The target was a bacterial co-chaperone DjlA N-terminal domain-containing protein.

Target sequence: MANITKKKACGCACGAAKEALLTPADAIMAVAILAVSSDGKLDKSEIYDLENVLIMNPLFKEVEDAGGYLSCIASAIANKGRGTVLKKAASLLSQSLRETAYAWAVHVAASDRKVVGAEHKFLSELRKELKIHGVLAGKINAVVPMLYRTK

Starting minibinder sequence: SEEEIRKKAEQYERNSKALYEHALAYLRFMLKLAKKEKESEKEILENIKELKRLYKELLNAPDEGKKAVYLKIRDFYYRVVAGQ

The predicted pose of the binder on its target:
Amino acid sequence: MANITKKKACGCACGAAKEALLTPADAIMAVAILAVSSDGKLDKSEIYDLENVLIMNPLFKEVEDAGGYLSCIASAIANKGRGTVLKKAASLLSQSLRETAYAWAVHVAASDRKVVGAEHKFLSELRKELKIHGVLAGKINAVVPMLYRTK
Amino acid sequence: SEEEIRKKAEQYERNSKALYEHALAYLRFMLKLAKKEKESEKEILENIKELKRLYKELLNAPDEGKKAVYLKIRDFYYRVVAGQ
Repeated sequence: MANITKKKACGCACGAAKEALLTPADAIMAVAILAVSSDGKLDKSEIYDLENVLIMNPLFKEVEDAGGYLSCIASAIANKGRGTVLKKAASLLSQSLRETAYAWAVHVAASDRKVVGAEHKFLSELRKELKIHGVLAGKINAVVPMLYRTK
Repeated sequence: SEEEIRKKAEQYERNSKALYEHALAYLRFMLKLAKKEKESEKEILENIKELKRLYKELLNAPDEGKKAVYLKIRDFYYRVVAGQ
């Protein structure tokens, strides 16, 4: 399990921020943030959706400061840019965890309730960057909405 | 302080609700699948009952006790939904 560095009070905050995207967990969160925000800027509903990833995925069980952690990853996206962050995330993830990252990206995009083509375009680009097989991506895309069916 | 305790309790309440709703949706989906495949429903129904019991415990817990119950719900989620 990768250690999640908490954002410290004043003393080492700048150093901690510069060391973002060190672990597979960081990569999964970065991908999830990009699924709802291309530049890393998050509104309140997007923060809520992303906090659910932290709660539900055991890779984040040691994260105690959700807001600080999200801010750290979001800042890395803002500073380094989407493309650099995606390539870094891909380099940190085994194939199994790339599939996990894709599944969480689909999940947060679906729960965002925004009907924007940008989310669909990002998921297509993500699938290609992470080399997710089309059959598996199709299964992931289909299953997530099944969780919210009423009939 | 009292304000800090209440603020933390509200966070645990929000987190527990998210886990509860997602776990319940998952278990209902699994129940539907078990019925379709004519497989045993017993363990799934027992898990739904326990999940509902834990959530009622969370709602009834005092602010100081919300964290402990949240962690029970999270451990349930890890074991039952996340396969841990």

All structures and effects on binding described here were computed predictions, not measurements.

The first variant changed binder leucine 19 to threonine and histidine 22 to tyrosine, and was predicted to be a far poorer binder than the starting baseline. In helix 1, Leu19 had rested on target Ile55 and Met56, with His22 also against Met56. The variant could not be placed reliably on the target. Small, polar threonine may have covered this hydrophobic patch badly, though the bulkier tyrosine could also have contributed.

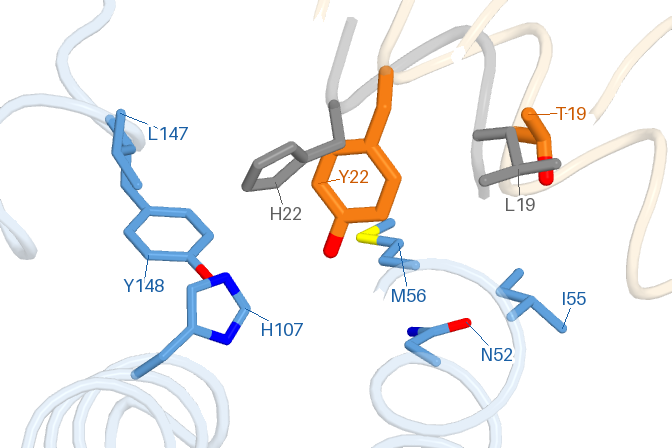
Leucine 19 to threonine and histidine 22 to tyrosine, with old side chains gray, new ones orange, and target residues including Ile55, Met56 and His107 blue. The close-ups each come from a single predicted structure, whose polar contacts are dashed; the text follows the consensus of the predictions, so the two can differ.

Changing binder lysine 32 to leucine, tyrosine 77 to isoleucine and glutamine 84 to tyrosine appeared to compromise predicted binding severely. Lys32 had only grazed target Lys151, whereas Tyr77 in helix 3 had lain against target Met56, and the terminal Gln84 against Pro58. No dependable complex emerged to show which loss mattered.

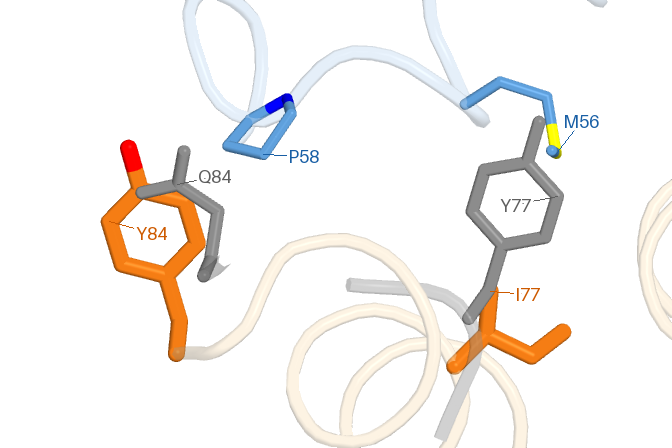
Tyrosine 77 to isoleucine and glutamine 84 to tyrosine, beside target Met56 and Pro58.

With lysine 32 to glutamate, arginine 74 to isoleucine and glutamine 84 to tyrosine in place, the binder fell far below the baseline in the prediction. Its position on the target became uncertain. Binder Arg74 in helix 3 had hydrogen-bonded to the backbone of target Lys61, which an isoleucine side chain cannot do, but Tyr84, shared with the previous variant, was also suspect.

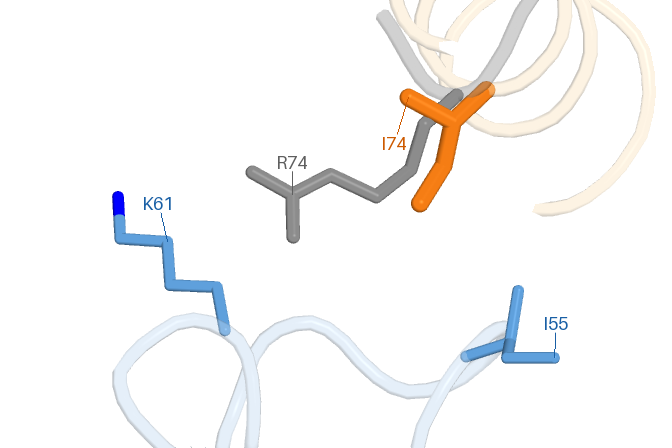
Arginine 74 to isoleucine, near target Ile55 and Lys61.

The variant carrying leucine 19 to glutamate and tyrosine 77 to arginine was predicted to perform far worse than the baseline. Both original binder residues had touched target Met56, and their replacements gave no convincing arrangement. Burying charges against a nonpolar surface means stripping away their water with little in return, a plausible cause here.

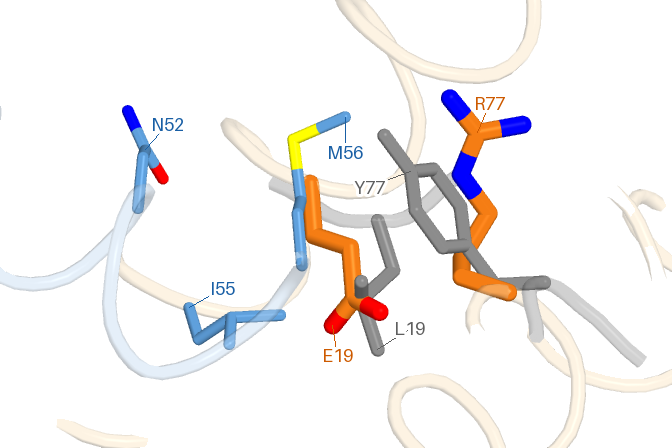
Leucine 19 to glutamate and tyrosine 77 to arginine, around target Asn52, Ile55 and Met56.

The binder was next modified by leucine 71 to lysine and tyrosine 77 to phenylalanine, and its predicted affinity held about steady. Position 71 made no lasting target contact in either form. Phe77 met target Met56 as tyrosine had, suggesting that the hydroxyl was dispensable. The baseline stayed unchanged.

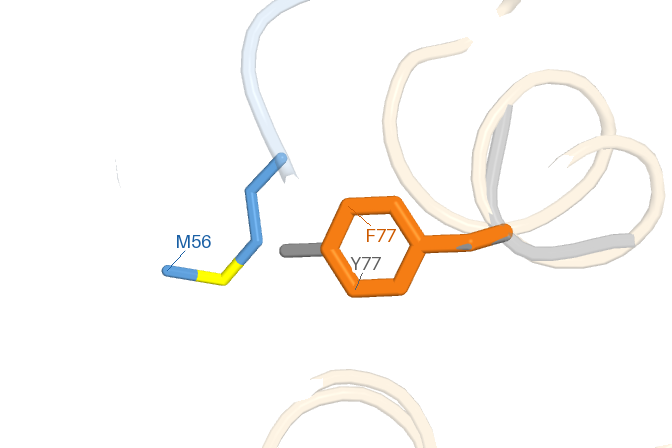
Tyrosine 77 to phenylalanine, beside target Met56.

Tyrosine 70 to phenylalanine with tyrosine 77 to histidine gave a binder expected to be on par with the baseline. Binder position 70 only brushed target Ile55 before and after, while His77 kept the contact with target Met56. Different flat rings thus seemed acceptable at 77. Neither substitution was kept.

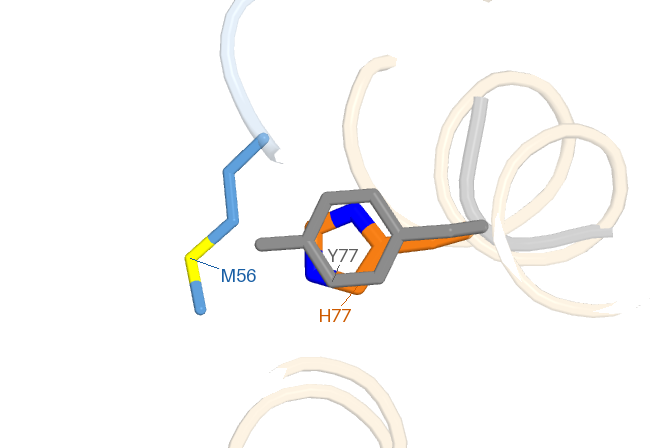
Tyrosine 77 to histidine, beside target Met56.

Changing binder histidine 22 to glutamate and tyrosine 78 to tryptophan appeared to boost predicted binding. Glu22 still lay against target Met56, but now also packed against His107 and hydrogen-bonded to target His107 and Tyr148, both suitable donors for a carboxylate. In helix 3, Trp78 retained tyrosine's contacts with target Pro58 and Lys61 and added a hydrogen bond to the Ile55 backbone, presumably through its indole NH. Binder Arg14 also settled against target Tyr48, and binder Ala25 against target Leu147. Neither substitution could be credited alone, and both entered the baseline.

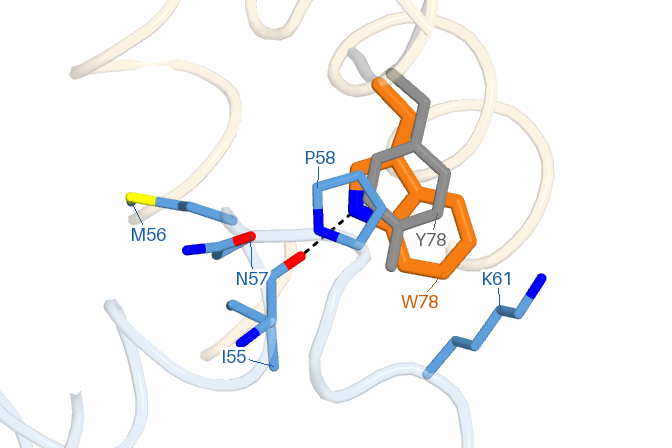
Tyrosine 78 to tryptophan, with target Ile55, Pro58 and Lys61.

With glutamate 22 to phenylalanine and tyrosine 26 to methionine in place, the modelled binder underperformed the new baseline. Phe22 touched target Met56, His107 and Leu147, and Met26 engaged Leu147 more fully than tyrosine had. However, the glutamate's hydrogen bonds vanished, as did binder Trp78's bond to target Ile55 and binder Phe29's contact with Leu147. Extra packing, even with new hydrogen bonds from binder Arg14 and Tyr77, apparently did not compensate.

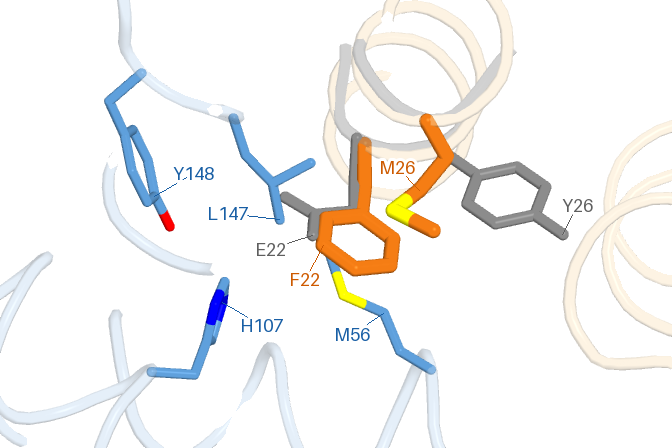
Glutamate 22 to phenylalanine and tyrosine 26 to methionine, among target Met56, His107, Leu147 and Tyr148.

Against the target, the form with alanine 18 to valine, alanine 25 to tyrosine and alanine 82 to aspartate was predicted to do worse than the baseline. Val18 gained packing against target Asn52 and Ile55, and Tyr25 extended across target Leu147, Tyr148 and Arg149, hydrogen-bonding to the Arg149 backbone. Yet Asp82 only skimmed target Pro58, where alanine had sat snugly, and binder Glu22 lost its bonds to His107 and Tyr148. The new contacts may have displaced more useful ones.

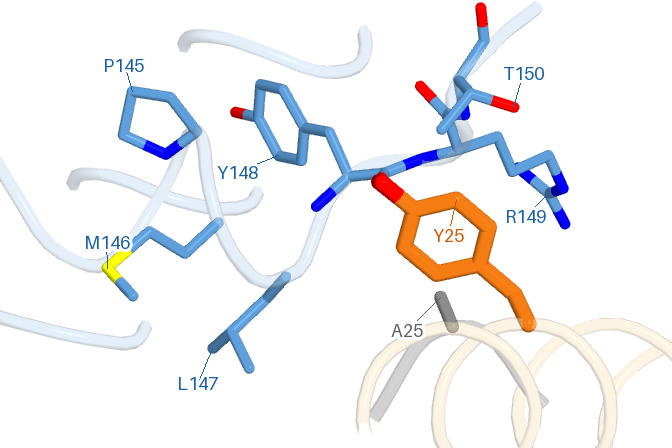
Alanine 25 to tyrosine, along the target stretch from Pro145 to Thr150.

When the binder received alanine 18 to threonine, phenylalanine 29 to isoleucine and tyrosine 77 to histidine, its computed affinity fell sharply. Phe29 in helix 1 had spanned target Val143, Met146 and Leu147, whereas isoleucine scarcely reached Met146. Thr18 met target Asn52 and Ile55 and His77 stayed on Met56, but binder Glu22 again lost its hydrogen bonds. Since His77 had been tolerated earlier, the helix 1 substitutions seemed the likelier causes.

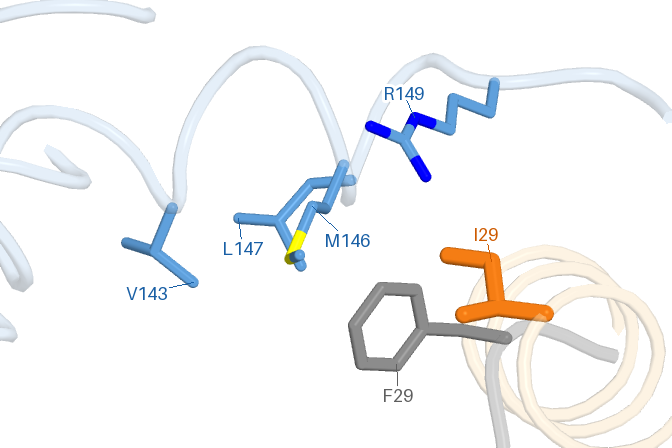
Phenylalanine 29 to isoleucine, facing target Val143, Met146 and Leu147.

Glutamate 22 to asparagine with tryptophan 78 to phenylalanine was predicted to make a much poorer binder than the baseline. No trustworthy placement was found, so the new contacts were unknown. Asparagine is shorter than glutamate and uncharged, and phenylalanine lacks the indole NH, so the hydrogen bonds to target His107, Tyr148 and Ile55 were probably all at risk.

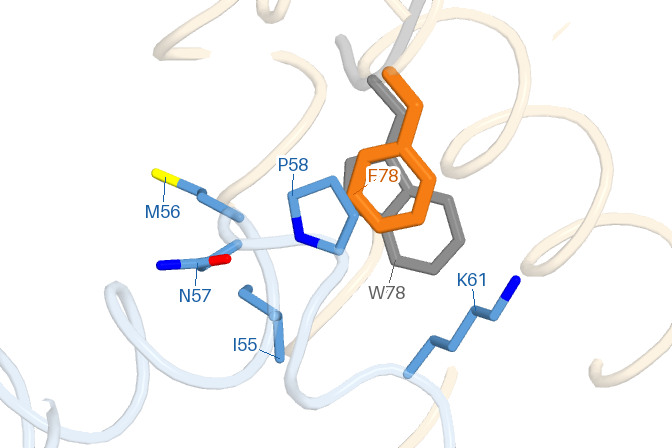
Tryptophan 78 to phenylalanine, with target Ile55, Pro58 and Lys61.

Changing binder arginine 14 to glutamate and glutamine 84 to methionine appeared to weaken modelled binding greatly. Arg14 in helix 1 had leaned on target Tyr48, and Gln84 on target Pro58, but the variant had no well-defined docking. Glutamate may have been repelled by nearby target Glu51, although its effect could not be separated from that of Met84.

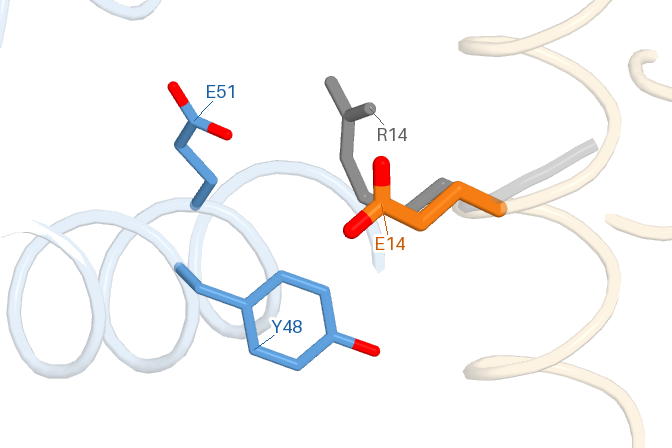
Arginine 14 to glutamate, near target Tyr48 and Glu51.

With lysine 32 to arginine and leucine 58 to phenylalanine in place, the binder was predicted to outperform the baseline. Lys32 had no consistent partner in that baseline, whereas Arg32 reached from helix 1 to hydrogen-bond with the backbone of target Arg149, a good match for its guanidinium group. Binder position 58, in helix 2, had no stable target contact either way, though an indirect effect remained possible. Both substitutions were carried forward.

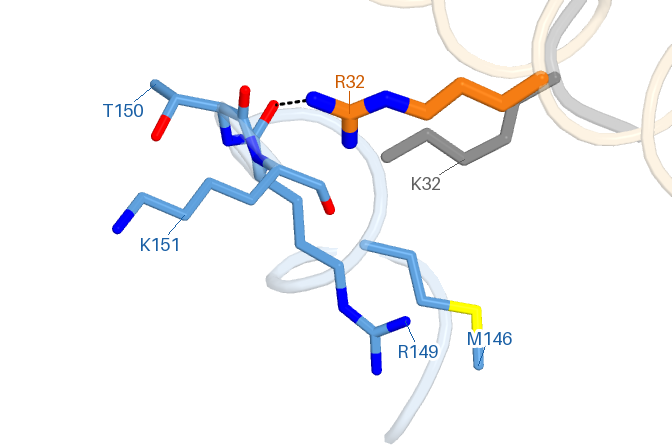
Lysine 32 to arginine, near target Met146, Arg149, Thr150 and Lys151.

The variant with leucine 19 to methionine and phenylalanine 29 to methionine performed far worse than the baseline in the prediction. Met19 still touched target Ile55 and Met56, and Met29 still touched target Met146 and Leu147, while binder Glu22 lost its bond to target Tyr148. These contacts hardly explained so large a drop. Flexible methionines perhaps fitted less precisely.

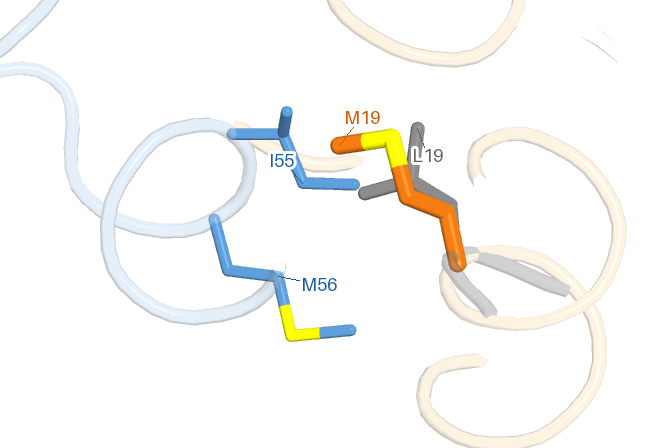
Leucine 19 to methionine, against target Ile55 and Met56.

The binder then took on asparagine 15 to phenylalanine, serine 40 to leucine and tyrosine 77 to phenylalanine, and its predicted affinity rose. In helix 1, Asn15 had touched target Ile55, and the larger, nonpolar Phe15 covered both Ile55 and Glu51. Position 40 in helix 2 made no persistent target contact, and Phe77 remained on target Met56. Phe15 was therefore the most plausible contributor, though never tested alone. All three joined the baseline.

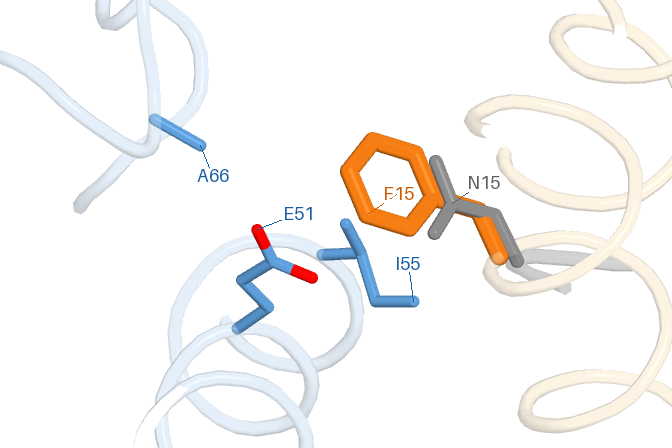
Asparagine 15 to phenylalanine, with target Glu51, Ile55 and Ala66.

Arginine 14 to tyrosine with tryptophan 78 to alanine yielded a binder expected to be far weaker than the baseline. In that baseline, Arg14 both lay against target Tyr48 and formed a salt bridge with target Glu51. Tyrosine could not supply that charge, and alanine removed the ring that had covered target Pro58 and Lys61. Either loss might explain why no reliable complex was obtained.

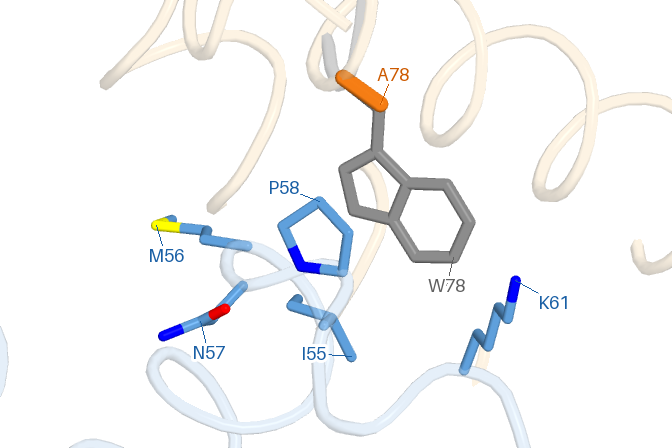
Tryptophan 78 to alanine, with the variant overlaid on the earlier design's pose beside target Ile55, Pro58 and Lys61.

Changing binder alanine 25 to arginine and glutamate 37 to aspartate appeared neutral for predicted binding. Arg25 kept alanine's contact with target Leu147 and extended to Tyr148, while loop position 37 had no regular partner before or after. Binder Glu22 lost its bond to Tyr148, so that loss was not always costly, perhaps because new packing offset it here. The baseline was retained.

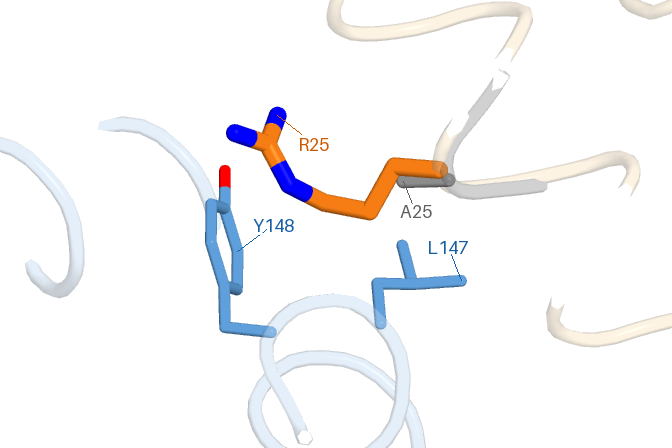
Alanine 25 to arginine, beside target Leu147 and Tyr148.

With arginine 14 to isoleucine, alanine 18 to valine and phenylalanine 77 to methionine in place, the binder was predicted to trail the baseline by a wide margin. Its docking was unresolved. The substitutions removed the charge paired with target Glu51, added bulk where alanine had lightly touched target Asn52, Ile55 and Met56, and took a ring off Met56. Any of these could have contributed.

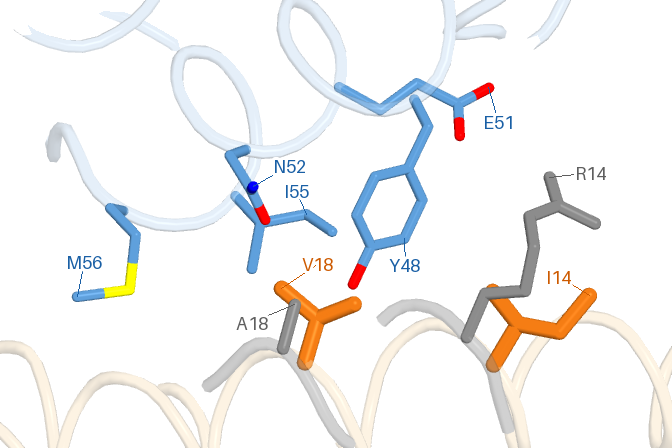
Arginine 14 to isoleucine and alanine 18 to valine, along target Tyr48, Glu51, Asn52, Ile55 and Met56.

Against the target, the form with leucine 19 to isoleucine, phenylalanine 77 to leucine and tryptophan 78 to tyrosine was computed to perform far worse than the baseline. Each new residue kept its predecessor's packing partners, but Tyr78 lacked the hydrogen bond to the backbone of target Ile55. That loss, or altered side-chain shapes around target Met56, may have made these conservative-looking substitutions costly.

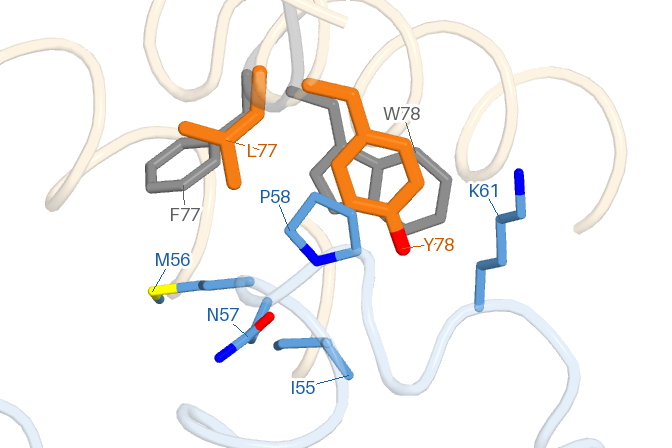
Phenylalanine 77 to leucine and tryptophan 78 to tyrosine, with target Ile55, Met56, Pro58 and Lys61.

The best design overall carried Phe15, Glu22, Arg32, Leu40, Phe58, Phe77 and Trp78, and was predicted to bind far better than the starting design.

Its sequence: SEEEIRKKAEQYERFSKALYEEALAYLRFMLRLAKKEKELEKEILENIKELKRLYKEFLNAPDEGKKAVYLKIRDFFWRVVAGQ

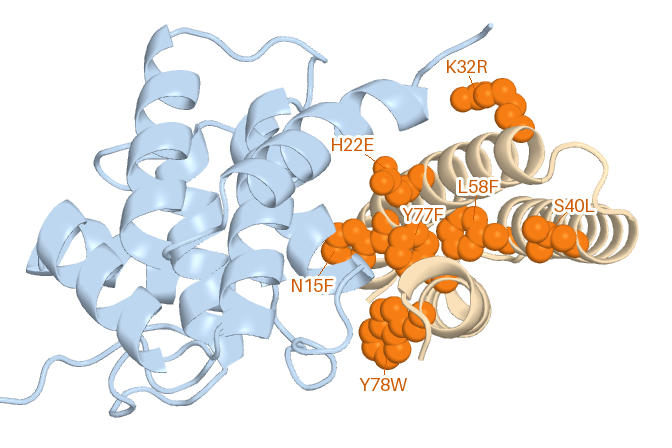
The whole final complex, with the target pale blue, the binder pale orange, and side chains that differ from the start as orange spheres.

Taken together, the predictions favored a binder that covered target Ile55 and Met56 with nonpolar side chains from helices 1 and 3: phenylalanine at 15, leucine at 19 and an aromatic ring at 77. Binder Phe29 covered a second patch at target Met146 and Leu147, with alanine or arginine acceptable nearby at 25. Around this packing, they favored binder Glu22 bonding to target His107 and Tyr148, binder Trp78 bonding to the target Ile55 backbone while lying on Pro58 and Lys61, and binder Arg14 pairing with target Glu51. Binder Ala82 and Gln84 completed the cover of target Pro58. Arginine at binder position 32 accompanied a gain, although its backbone bond was not among the final design's contacts.

The predictions disfavored variants that put polar residues at 19, removed the ring at 29 or 77, enlarged Ala18, or replaced Arg14, Glu22, Trp78, Ala82 or Gln84. Even similar hydrophobic replacements for Leu19 accompanied large losses. Because substitutions always came in groups, these preferences remained inferences, but they pointed toward preserving side-chain shape and well-placed hydrogen bonds over simply adding contacts.